Sixteen trials of an antibody Fv against bacterial excinuclease ABC subunit C

The target is excinuclease ABC subunit C from Bacteria, a protein of nucleotide excision repair; the sequence used may be only one of its domains. The binder is an antibody Fv, a heavy-chain and a light-chain variable domain. Every structure and every outcome below was computed; nothing was measured in an assay. Residues are numbered sequentially along each chain.

Target sequence: MYDVYILQSKTSHRYYAGSTQDLANRFDEHNRGESRSTRSGIPWVVVQVEHFETRAEAMAQEKRIKSRGIARYLAGVGKQPG

The site centers on a target strand running from V45 to F52, with D3 on another strand. Around it lie helix residues, among them L23, A24, F27, D28, Q61, Y73 and V77, and loop residues such as M1, K10, E53 and G78. It is a mixed surface: greasy valines and aromatics, with acidic and basic groups at the margins.

Starting binder, heavy chain then light chain: VH: QVQLQESGPGLVAPSQSLSITCTVSGFSVTSYEDNWVRQPPGKGLEWLGMIAFSGFIAYNSALKSRLSISKDNSKSQVFLKMNSLHTDDTARYYCARRVLVGMVYWGQGTTLTVSS VL: DIVLTQSPASLSASVGETVTITCRASGNKPYLIAWYQQKQGKSPQLLVYSAFSLADGVPSRFSGSGSGTQYSLKINSLQPEDFGSYYCQHDLGRPRTFGGGTKLEIK

Predicted complex (target, then binder):
């Protein structure tokens, strides 16, 4: 089981996307400063989580989110046709 | 506007099975997770399980052997099945849609009574 | 499975008072805690997600706080519409456990 997650920095308001098998641990690692890519944006909050059975599915979704642009992807989540 | 509506049998005898349908309307879906939650009379909320947009399914571990969740995307429906009913399964059953983080949309719930 | 212990189980308070409800997780890692309000005879409604963030339309008198295994919902200057039941939930894990609830009654 794999999670694709999106974080938002409370200090810079920038987004970060990743995938993991243990989101609780990975989120804690980010906020402890253990990942260079997110260190400057601490503290982070989780703003989206998506669940997948396989690593291949999760990696494909992470790529789709990053390719679309994280902010643009989030703006599309939950939108309703008028 | 997003709407969730549960429909179920109302009254079922012990040892039989429950089937409840959640119909979702007014939502153009990119990512979501549908959850089943029940509430026995006068008691708290109990999470039963979920099905994600991807098809990933998870269950309450204490109830897993009796539960089955499925969906039909062409009808915008999510299904809960529970086997081997006991009187303790008497509750109001809700479906709720998680969008981003948190269960933002809830149905009004449907009551199941398990009685002889 | 994670267990969420809410306290108090019930609470009486007057309009205008400030109350705090707590939620303690059995694990030892930070969690995404969501808070829900349920008025009598109604479906639950999301108040707080990711421990700190207010859901759309929720008044600023509500606030979430906490870290590690201890989380709180604070309601400043209670209004008549705030009475009902409150539930915390572990919104990230499997299972997505609810706390036992706190019933907030008018004094």
């Amino acid at each position: 089981m794999y999670d694709v997650y999106i974080l938002q920095s409370k200090t810079s308001h920038r987004y970060y996307a990743g995938s993991t098998q243990d989101l609780a641990n990975r989120f804690d690692e980010h906020n402890r400063g253990e990942s260079r890519s997110t260190r400057s944006g601490i503290p982070w909050v989780v703003v989206q989580v998506e669940h997948f059975e396989t690593r291949a599915e999760a990696m494909a979704q992470e790529k789709r989110i990053k390719s679309r642009g994280i902010a643009r992807y989030l703006a599309g989540v939950g939108k309703q046709p008028g | 506007q997003v709407q969730l509506q549960e429909s179920g049998p109302g009254l079922v005898a012990p040892s039989q099975s429950l089937s409840i349908t959640c119909t979702v309307s007014g939502f153009s879906v990119t990512s979501y997770e549908d959850n089943w939650v029940r509430q026995p009379p006068g008691k708290g909320l109990e999470w039963l399980g979920m099905i994600a947009f991807s098809g990933f399914i998870a269950y309450n571990s204490a109830l897993k052997s009796r539960l089955s969740i499925s969906k039909d995307n062409s009808k915008s429906q999510v299904f809960l099945k529970m086997n081997s009913l006991h009187t303790d399964d008497t509750a109001r059953y809700y479906c709720a849609r998680r969008v981003l983080v948190g269960m933002v949309y809830w149905g009004q719930g449907t009551t199941l009574t398990v009685s002889s | 499975d994670i267990v969420l212990t809410q306290s108090p189980a019930s609470l009486s308070a007057s309009v205008g008072e400030t109350v705090t409800i707590t939620c303690r997780a059995s694990g030892n890692k930070p969690y995404l805690i969501a808070w829900y309000q349920q008025k009598q005879g109604k479906s639950p409604q999301l108040l707080v997600y990711s421990a700190f963030s207010l859901a759309d339309g929720v008044p600023s008198r509500f606030s979430g706080s906490g870290s590690g295994t201890q989380y709180s919902l604070k309601i400043n200057s209670l209004q008549p519409e705030d009475f009902g039941s409150y539930y915390c939930q572990h919104d990230l894990g499997r299972p997505r456990t609810f706390g036992g609830g706190t019933k907030l009654e008018i004094k």

In the starting model, heavy-chain F56 (CDR-H2) packed against target M1, H51, F52 and E53, heavy-chain V101 (CDR-H3) covered V47 and Q48, and light-chain L32 (CDR-L1) sat on V46. Light-chain R94 (CDR-L3) paired with D3. This design was the first running best.

1. Trial 1 combined heavy-chain L100->K (CDR-H3) + light-chain S53->E (CDR-L2). In terms of binding the target, the pair presumably made the binder superior to the running best, and both were carried forward. L100 had packed on target V77; K100 kept that contact, added Q48, and formed a hydrogen bond to Q48 through its own backbone. S53 had no lasting contact, whereas E53 formed a salt bridge with K10 and packed on V45. The new pairing of opposite charges probably helped.

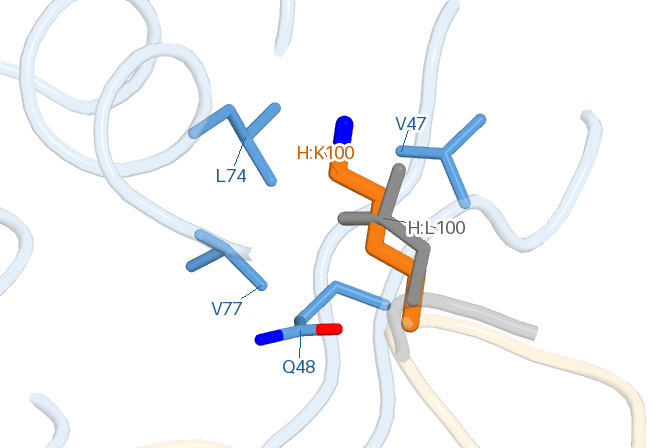
Heavy-chain L100->K, old side chain gray, new one orange, with target V47, Q48, L74 and V77 in blue. Here and below, any dashes link polar atoms that lie close in one sampled model; the description keeps to bonds found in a majority of the models.

2. Trial 2 brought heavy-chain S28->V + heavy-chain S31->L, both in CDR-H1. Once they were introduced, the binder became, by prediction, a weaker one, and the running best stood. S31 had hydrogen-bonded to target E50 and packed on it; L31 turned to Y73 and V77 instead. Position 28 made only slight contact either way. Giving up a polar partner for E50 is a likely cause.

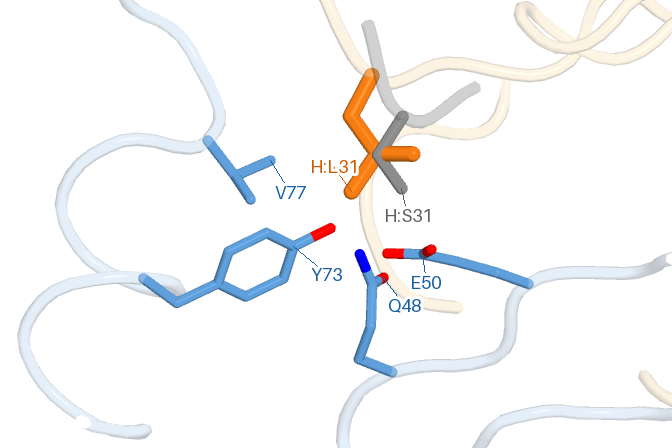
Heavy-chain S31->L with target Q48, E50, Y73 and V77.

3. Trial 3 joined heavy-chain S28->G + V29->I (CDR-H1) + A52->L + F56->N (CDR-H2). This yielded a binder that, compared to the running best, was predicted to grip the target far less firmly, so it was dropped. F56 had packed on M1, H51 and E53; N56 held only E53, by packing and a hydrogen bond. L52 gained H51 and I29 gained Q80 and P81, but the unchanged S54 lost its contacts with H51 and F52. Replacing a broad aromatic ring with a small polar group probably cost much of the packing.

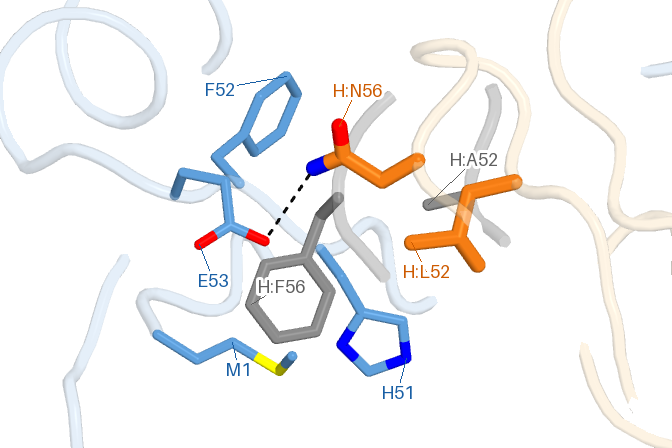
Heavy-chain F56->N and A52->L with target M1, H51, F52 and E53.

4. Trial 4 paired heavy-chain K100->A (CDR-H3) + light-chain Y49->F (framework). For this variant, predicted target affinity versus the running best was lower, and it was not kept. K100 had packed on Q48 and V77 and bonded to Q48 through its backbone; A100 made only light contact nearby, and heavy-chain R98 lost its hydrogen bond to H51. Light-chain position 49 grazed V46 before and after. The lost hydrogen bonds may explain the drop.

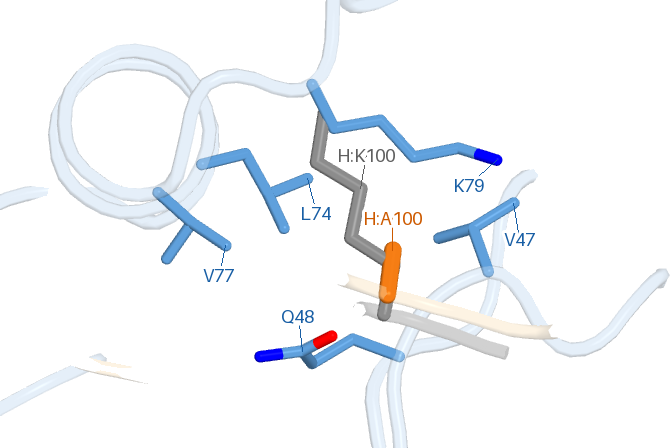
Heavy-chain K100->A with target V47, Q48, L74, V77 and K79.

5. Trial 5 put together heavy-chain F27->M (CDR-H1) + light-chain E53->N (CDR-L2). Here the pair lowered predicted binding, and the running best remained. M27 gained packing on target G78, where F27 had held nothing lasting. E53, however, had bridged to K10 and packed on V45, and N53 kept only a faint touch on V45. Asparagine is polar but uncharged, so the missing attraction to K10 is the likelier reason.

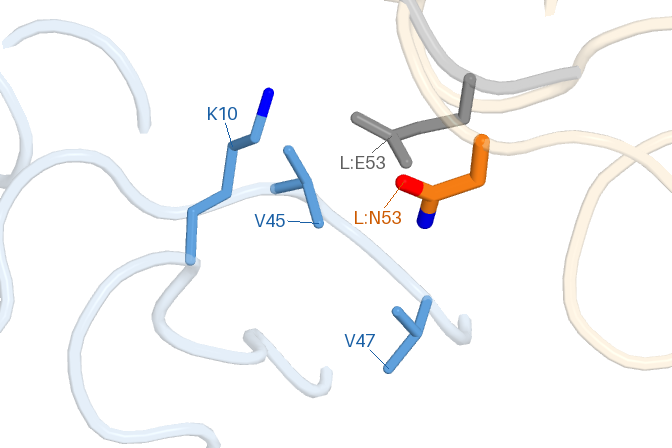
Light-chain E53->N with target K10, V45 and V47.

6. Trial 6 coupled heavy-chain S54->E (CDR-H2) + light-chain S50->A (CDR-L2). What the two did, basically, was reduce modelled binding by a large margin, and neither was retained. S54 had hydrogen-bonded to the backbone of target H51 and packed on F52; E54 kept only F52. S50 had bonded to the backbone of V46, which alanine's side chain cannot do. Losing both polar links probably hurt, though the trial cannot divide the blame.

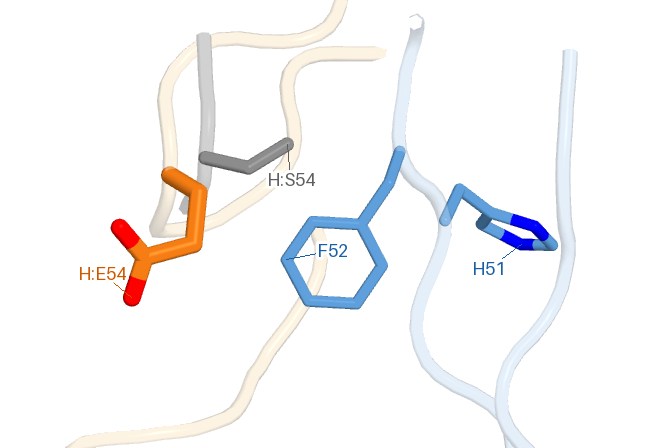
Heavy-chain S54->E with target H51 and F52.

7. Trial 7 assembled heavy-chain V29->R + S31->V (CDR-H1) + F53->Y + S54->N (CDR-H2). In terms of binding the target, the set presumably made the binder superior to the running best, and all four were carried forward. F53 had held no lasting contact; Y53 packed on E50 and hydrogen-bonded to E50 and Q61. V31 lost the serine's hydrogen bond but still packed on E50 and added Y73. The binder shifted on the target, and E33, R98 and K100 of the heavy chain each lost a hydrogen bond. Tyrosine's hydroxyl, which phenylalanine lacks, plausibly contributed.

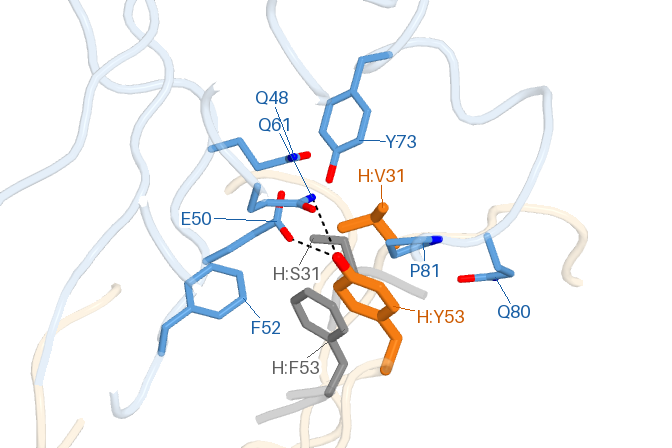
Heavy-chain S31->V and F53->Y with target Q48, E50, F52, Q61, Y73, Q80 and P81.

8. Trial 8 matched light-chain K29->L (CDR-L1) + light-chain R94->Y (CDR-L3). Once they were introduced, the binder became, in the computation, a much weaker one, and the running best was unchanged. R94 had bridged to D3 and hydrogen-bonded to H51; Y94 kept the H51 bond and added M1 but lost D3. K29's slight contact with A24 vanished. The pose shifted and several contacts elsewhere were gained, so the contacts do not fully explain so large a fall.

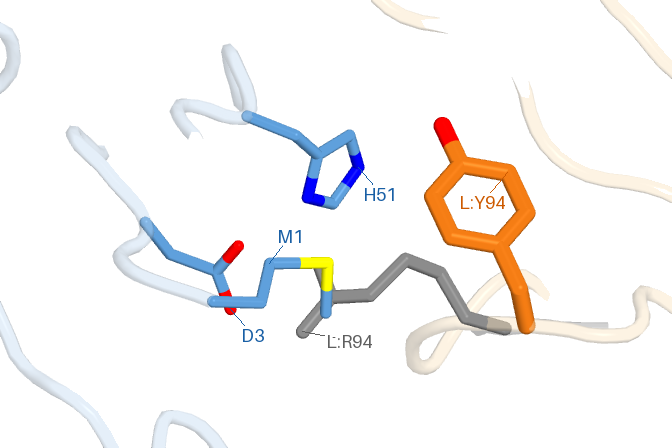
Light-chain R94->Y with target M1, D3 and H51.

9. Trial 9 grouped heavy-chain F56->V (CDR-H2) + heavy-chain K100->L (CDR-H3) + light-chain E53->S (CDR-L2) + light-chain R94->A (CDR-L3). This yielded a binder that, compared to the running best, was expected to grip the target far less firmly, and it was set aside. V56 kept M1 and H51 but lost F52 and E53. S53 lost the salt bridge with K10, and A94 lost those with D3 and H51 altogether. L100 packed on Q48. Less aromatic surface and fewer charge pairs probably added up, with no share assignable.

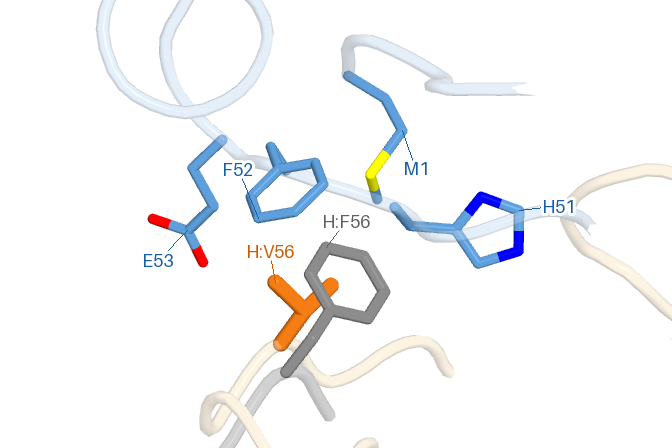
Heavy-chain F56->V with target M1, H51, F52 and E53.

10. Trial 10 paired heavy-chain K100->G (CDR-H3) + light-chain R94->A (CDR-L3). For this variant, predicted target affinity versus the running best was higher, and both were carried forward. K100 had only brushed V47, Q48 and L74; G100 formed a backbone-to-backbone hydrogen bond with V49. A94 gave up the D3 salt bridge and the H51 contacts. Elsewhere, heavy-chain N54 bonded to the backbone of H51, R29 packed on V77 and V101 regained Q48. These gains may have outweighed the lost charge pair.

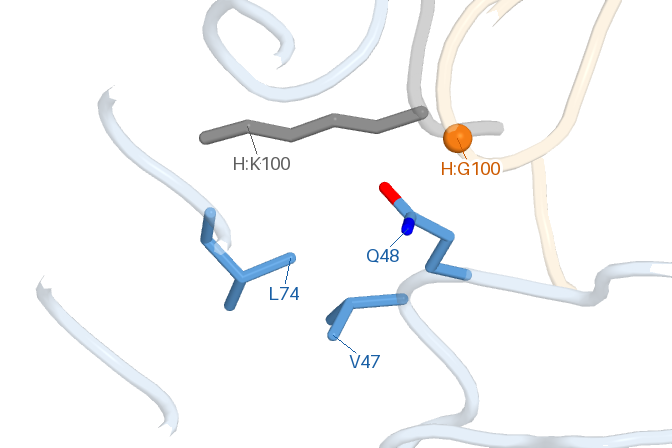
Heavy-chain K100->G with target V47, Q48 and L74.

11. Trial 11 united heavy-chain Y53->F + N54->S (CDR-H2) + G100->L (CDR-H3) + light-chain E53->S (CDR-L2). Here the four lowered computed binding, and none was kept. F53 lost the hydrogen bonds to E50 and Q61, and S53 on the light chain lost K10. S54 still bonded to the backbone of H51. L100 packed on Q48, V77 and G78 but gave up the backbone bond to V49. Extra greasy contact apparently did not repay the polar losses.

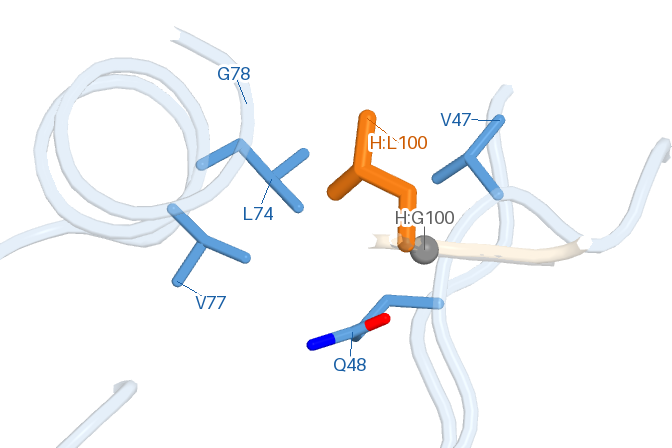
Heavy-chain G100->L with target V47, Q48, L74, V77 and G78.

12. Trial 12 merged heavy-chain R29->I (CDR-H1) + heavy-chain V101->W (CDR-H3) + light-chain L32->I (CDR-L1) + light-chain S50->F (CDR-L2). What they did, basically, was reduce predicted binding by a large margin, and the running best stood. Before, R29 packed on V77 and G78, V101 on V47 and Q48, and L32 on F27 and V46, while S50 bonded to the backbone of V46. The new complex could not be placed reliably, so its contacts say little. Two bulky aromatics where small side chains had fitted may have been too much.

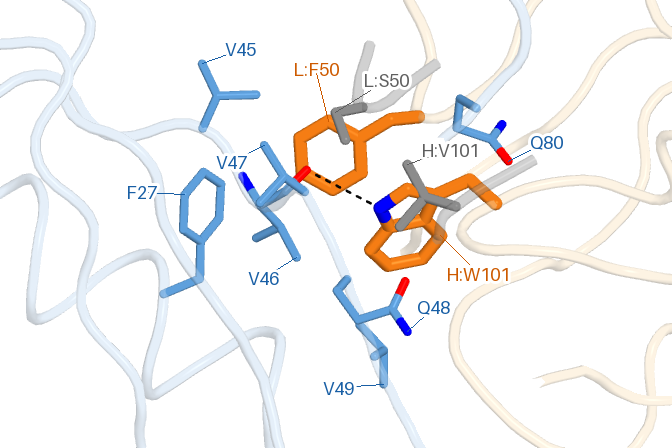
Heavy-chain V101->W and light-chain S50->F with target F27, V45, V46, V47, Q48, V49 and Q80.

13. Trial 13 tried heavy-chain V31->R (CDR-H1) + heavy-chain G102->D (CDR-H3) + light-chain P30->R + light-chain L32->F (CDR-L1). In terms of binding the target, they presumably made the binder on par with the running best, which was kept. R31 swapped E50 packing for a hydrogen bond to Y73, R30 added a salt bridge with D28, and F32 spread onto L23 and A24. Against this, G100 and S50 lost their hydrogen bonds. D102 touched nothing lasting. Gains and losses probably canceled.

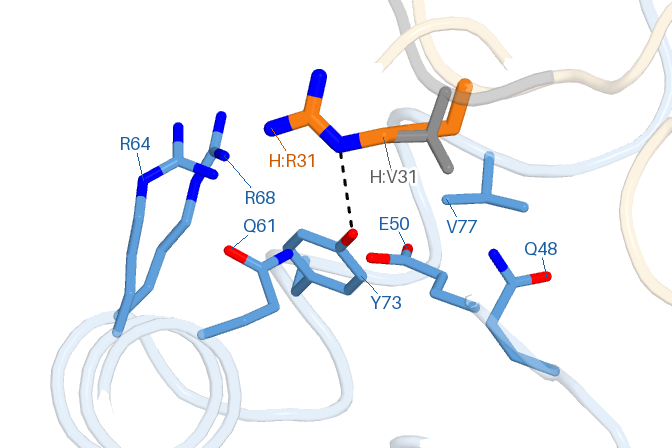
Heavy-chain V31->R with target Q48, E50, Q61, R64, R68, Y73 and V77.

14. Trial 14 took heavy-chain Y53->F (CDR-H2) + heavy-chain R98->K (CDR-H3). Once they were introduced, the binder became, by prediction, a weaker one, and the running best held. F53 still packed on E50 but lost the hydrogen bonds to E50 and Q61. R98 had only skimmed V49 and H51, and K98 reached neither. The missing hydroxyl at position 53 is the likelier cause, although G100 also lost its bond to V49.

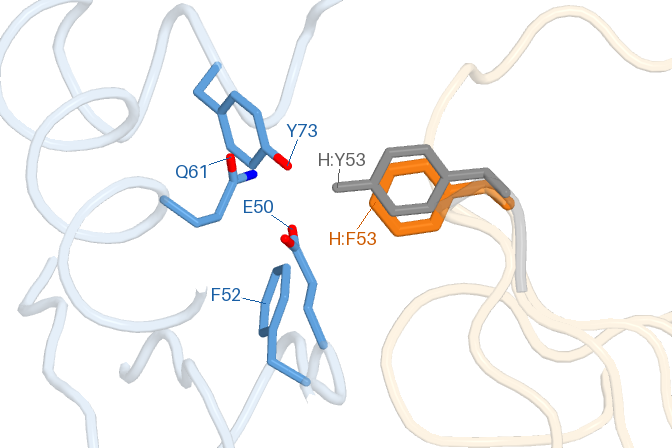
Heavy-chain Y53->F with target E50, F52, Q61 and Y73.

15. Trial 15 mixed heavy-chain M50->N (CDR-H2) + heavy-chain V101->Q (CDR-H3) + light-chain P30->K (CDR-L1) + light-chain S50->D (CDR-L2). This yielded a binder that, compared to the running best, was modelled to grip the target far less firmly, and it was discarded. Q101 lost the packing on V47 and Q48, and D50 lost the bond to the backbone of V46. K30 paired with D28 but sat near the like charge of R32. The binder settled in a different pose. A polar side chain in place of V101 probably suited the greasy strand poorly.

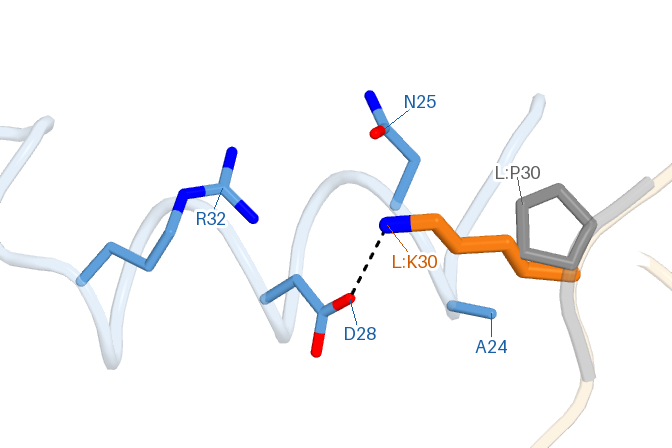
Light-chain P30->K, the old binder laid onto the new pose, with target A24, N25, D28 and R32.

16. Trial 16 gathered heavy-chain R29->F (CDR-H1) + heavy-chain F56->V (CDR-H2) + light-chain Y31->K (CDR-L1) + light-chain E53->S (CDR-L2). For this variant, predicted target affinity versus the running best was far lower, and nothing was carried forward. V56 kept only H51 of the four residues F56 had covered, S53 lost K10, and F29 kept G78 but not V77. Position 31 of the light chain had no lasting contact either way. The smaller side chain at 56 and the lost charge at 53 probably both counted.

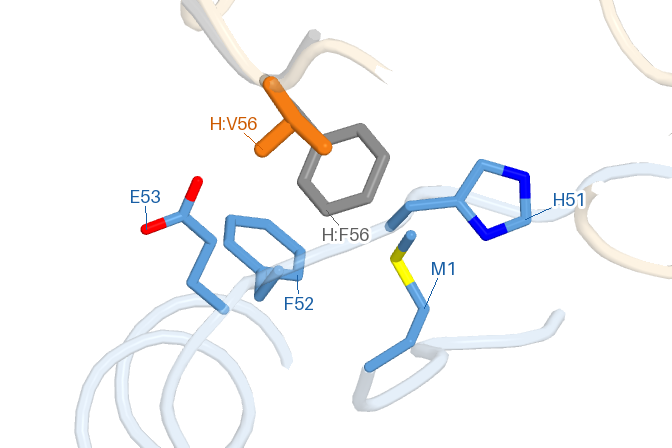
Heavy-chain F56->V with target M1, H51, F52 and E53.

The overall best was the design from trial 10, predicted to bind far better than the start.

Final binder, heavy chain then light chain: VH: QVQLQESGPGLVAPSQSLSITCTVSGFSRTVYEDNWVRQPPGKGLEWLGMIAYNGFIAYNSALKSRLSISKDNSKSQVFLKMNSLHTDDTARYYCARRVGVGMVYWGQGTTLTVSS VL: DIVLTQSPASLSASVGETVTITCRASGNKPYLIAWYQQKQGKSPQLLVYSAFELADGVPSRFSGSGSGTQYSLKINSLQPEDFGSYYCQHDLGAPRTFGGGTKLEIK

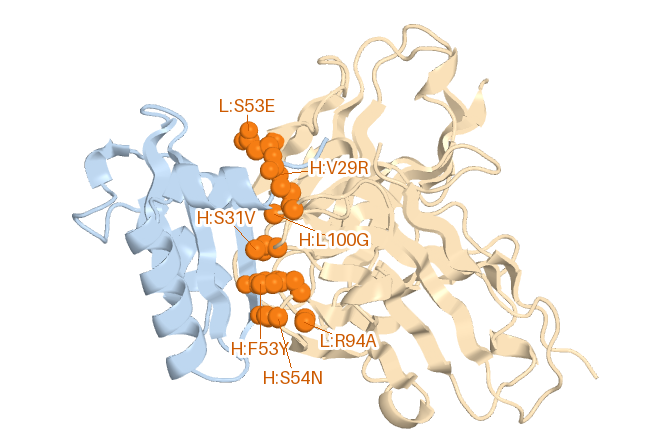
The whole final complex, target pale blue and binder pale orange, with side chains that differ from the start as orange spheres.

What this target wants from a binder, as far as the predictions go, is an aromatic anchor, a few well-placed polar groups and a slim CDR-H3. On the heavy chain, they favor phenylalanine at 56, over M1, H51, F52 and E53; asparagine and valine there always came with large losses. They favor tyrosine at 53, whose hydrogen bonds to E50 and Q61 disappeared with phenylalanine. Position 54 seems to want a small polar side chain that can reach the backbone of H51, not glutamate. Position 101 seems to want valine against V47 and Q48, since tryptophan and glutamine both appeared in sharply weaker sets. At 100, glycine did best, while alanine and leucine sat in weaker designs. Position 31 tolerated valine or arginine better than leucine.

On the light chain, glutamate at 53 is the steadiest lesson: every set that removed its charge opposite K10 was predicted weaker. Serine at 50 is also favored, as alanine, phenylalanine and aspartate all came with large drops. Arginine at 94 looked dispensable once glycine stood at heavy-chain 100, despite its pairing with D3. Nearly all these replacements were tested in company, so each preference is a lead to test singly, not a settled rule.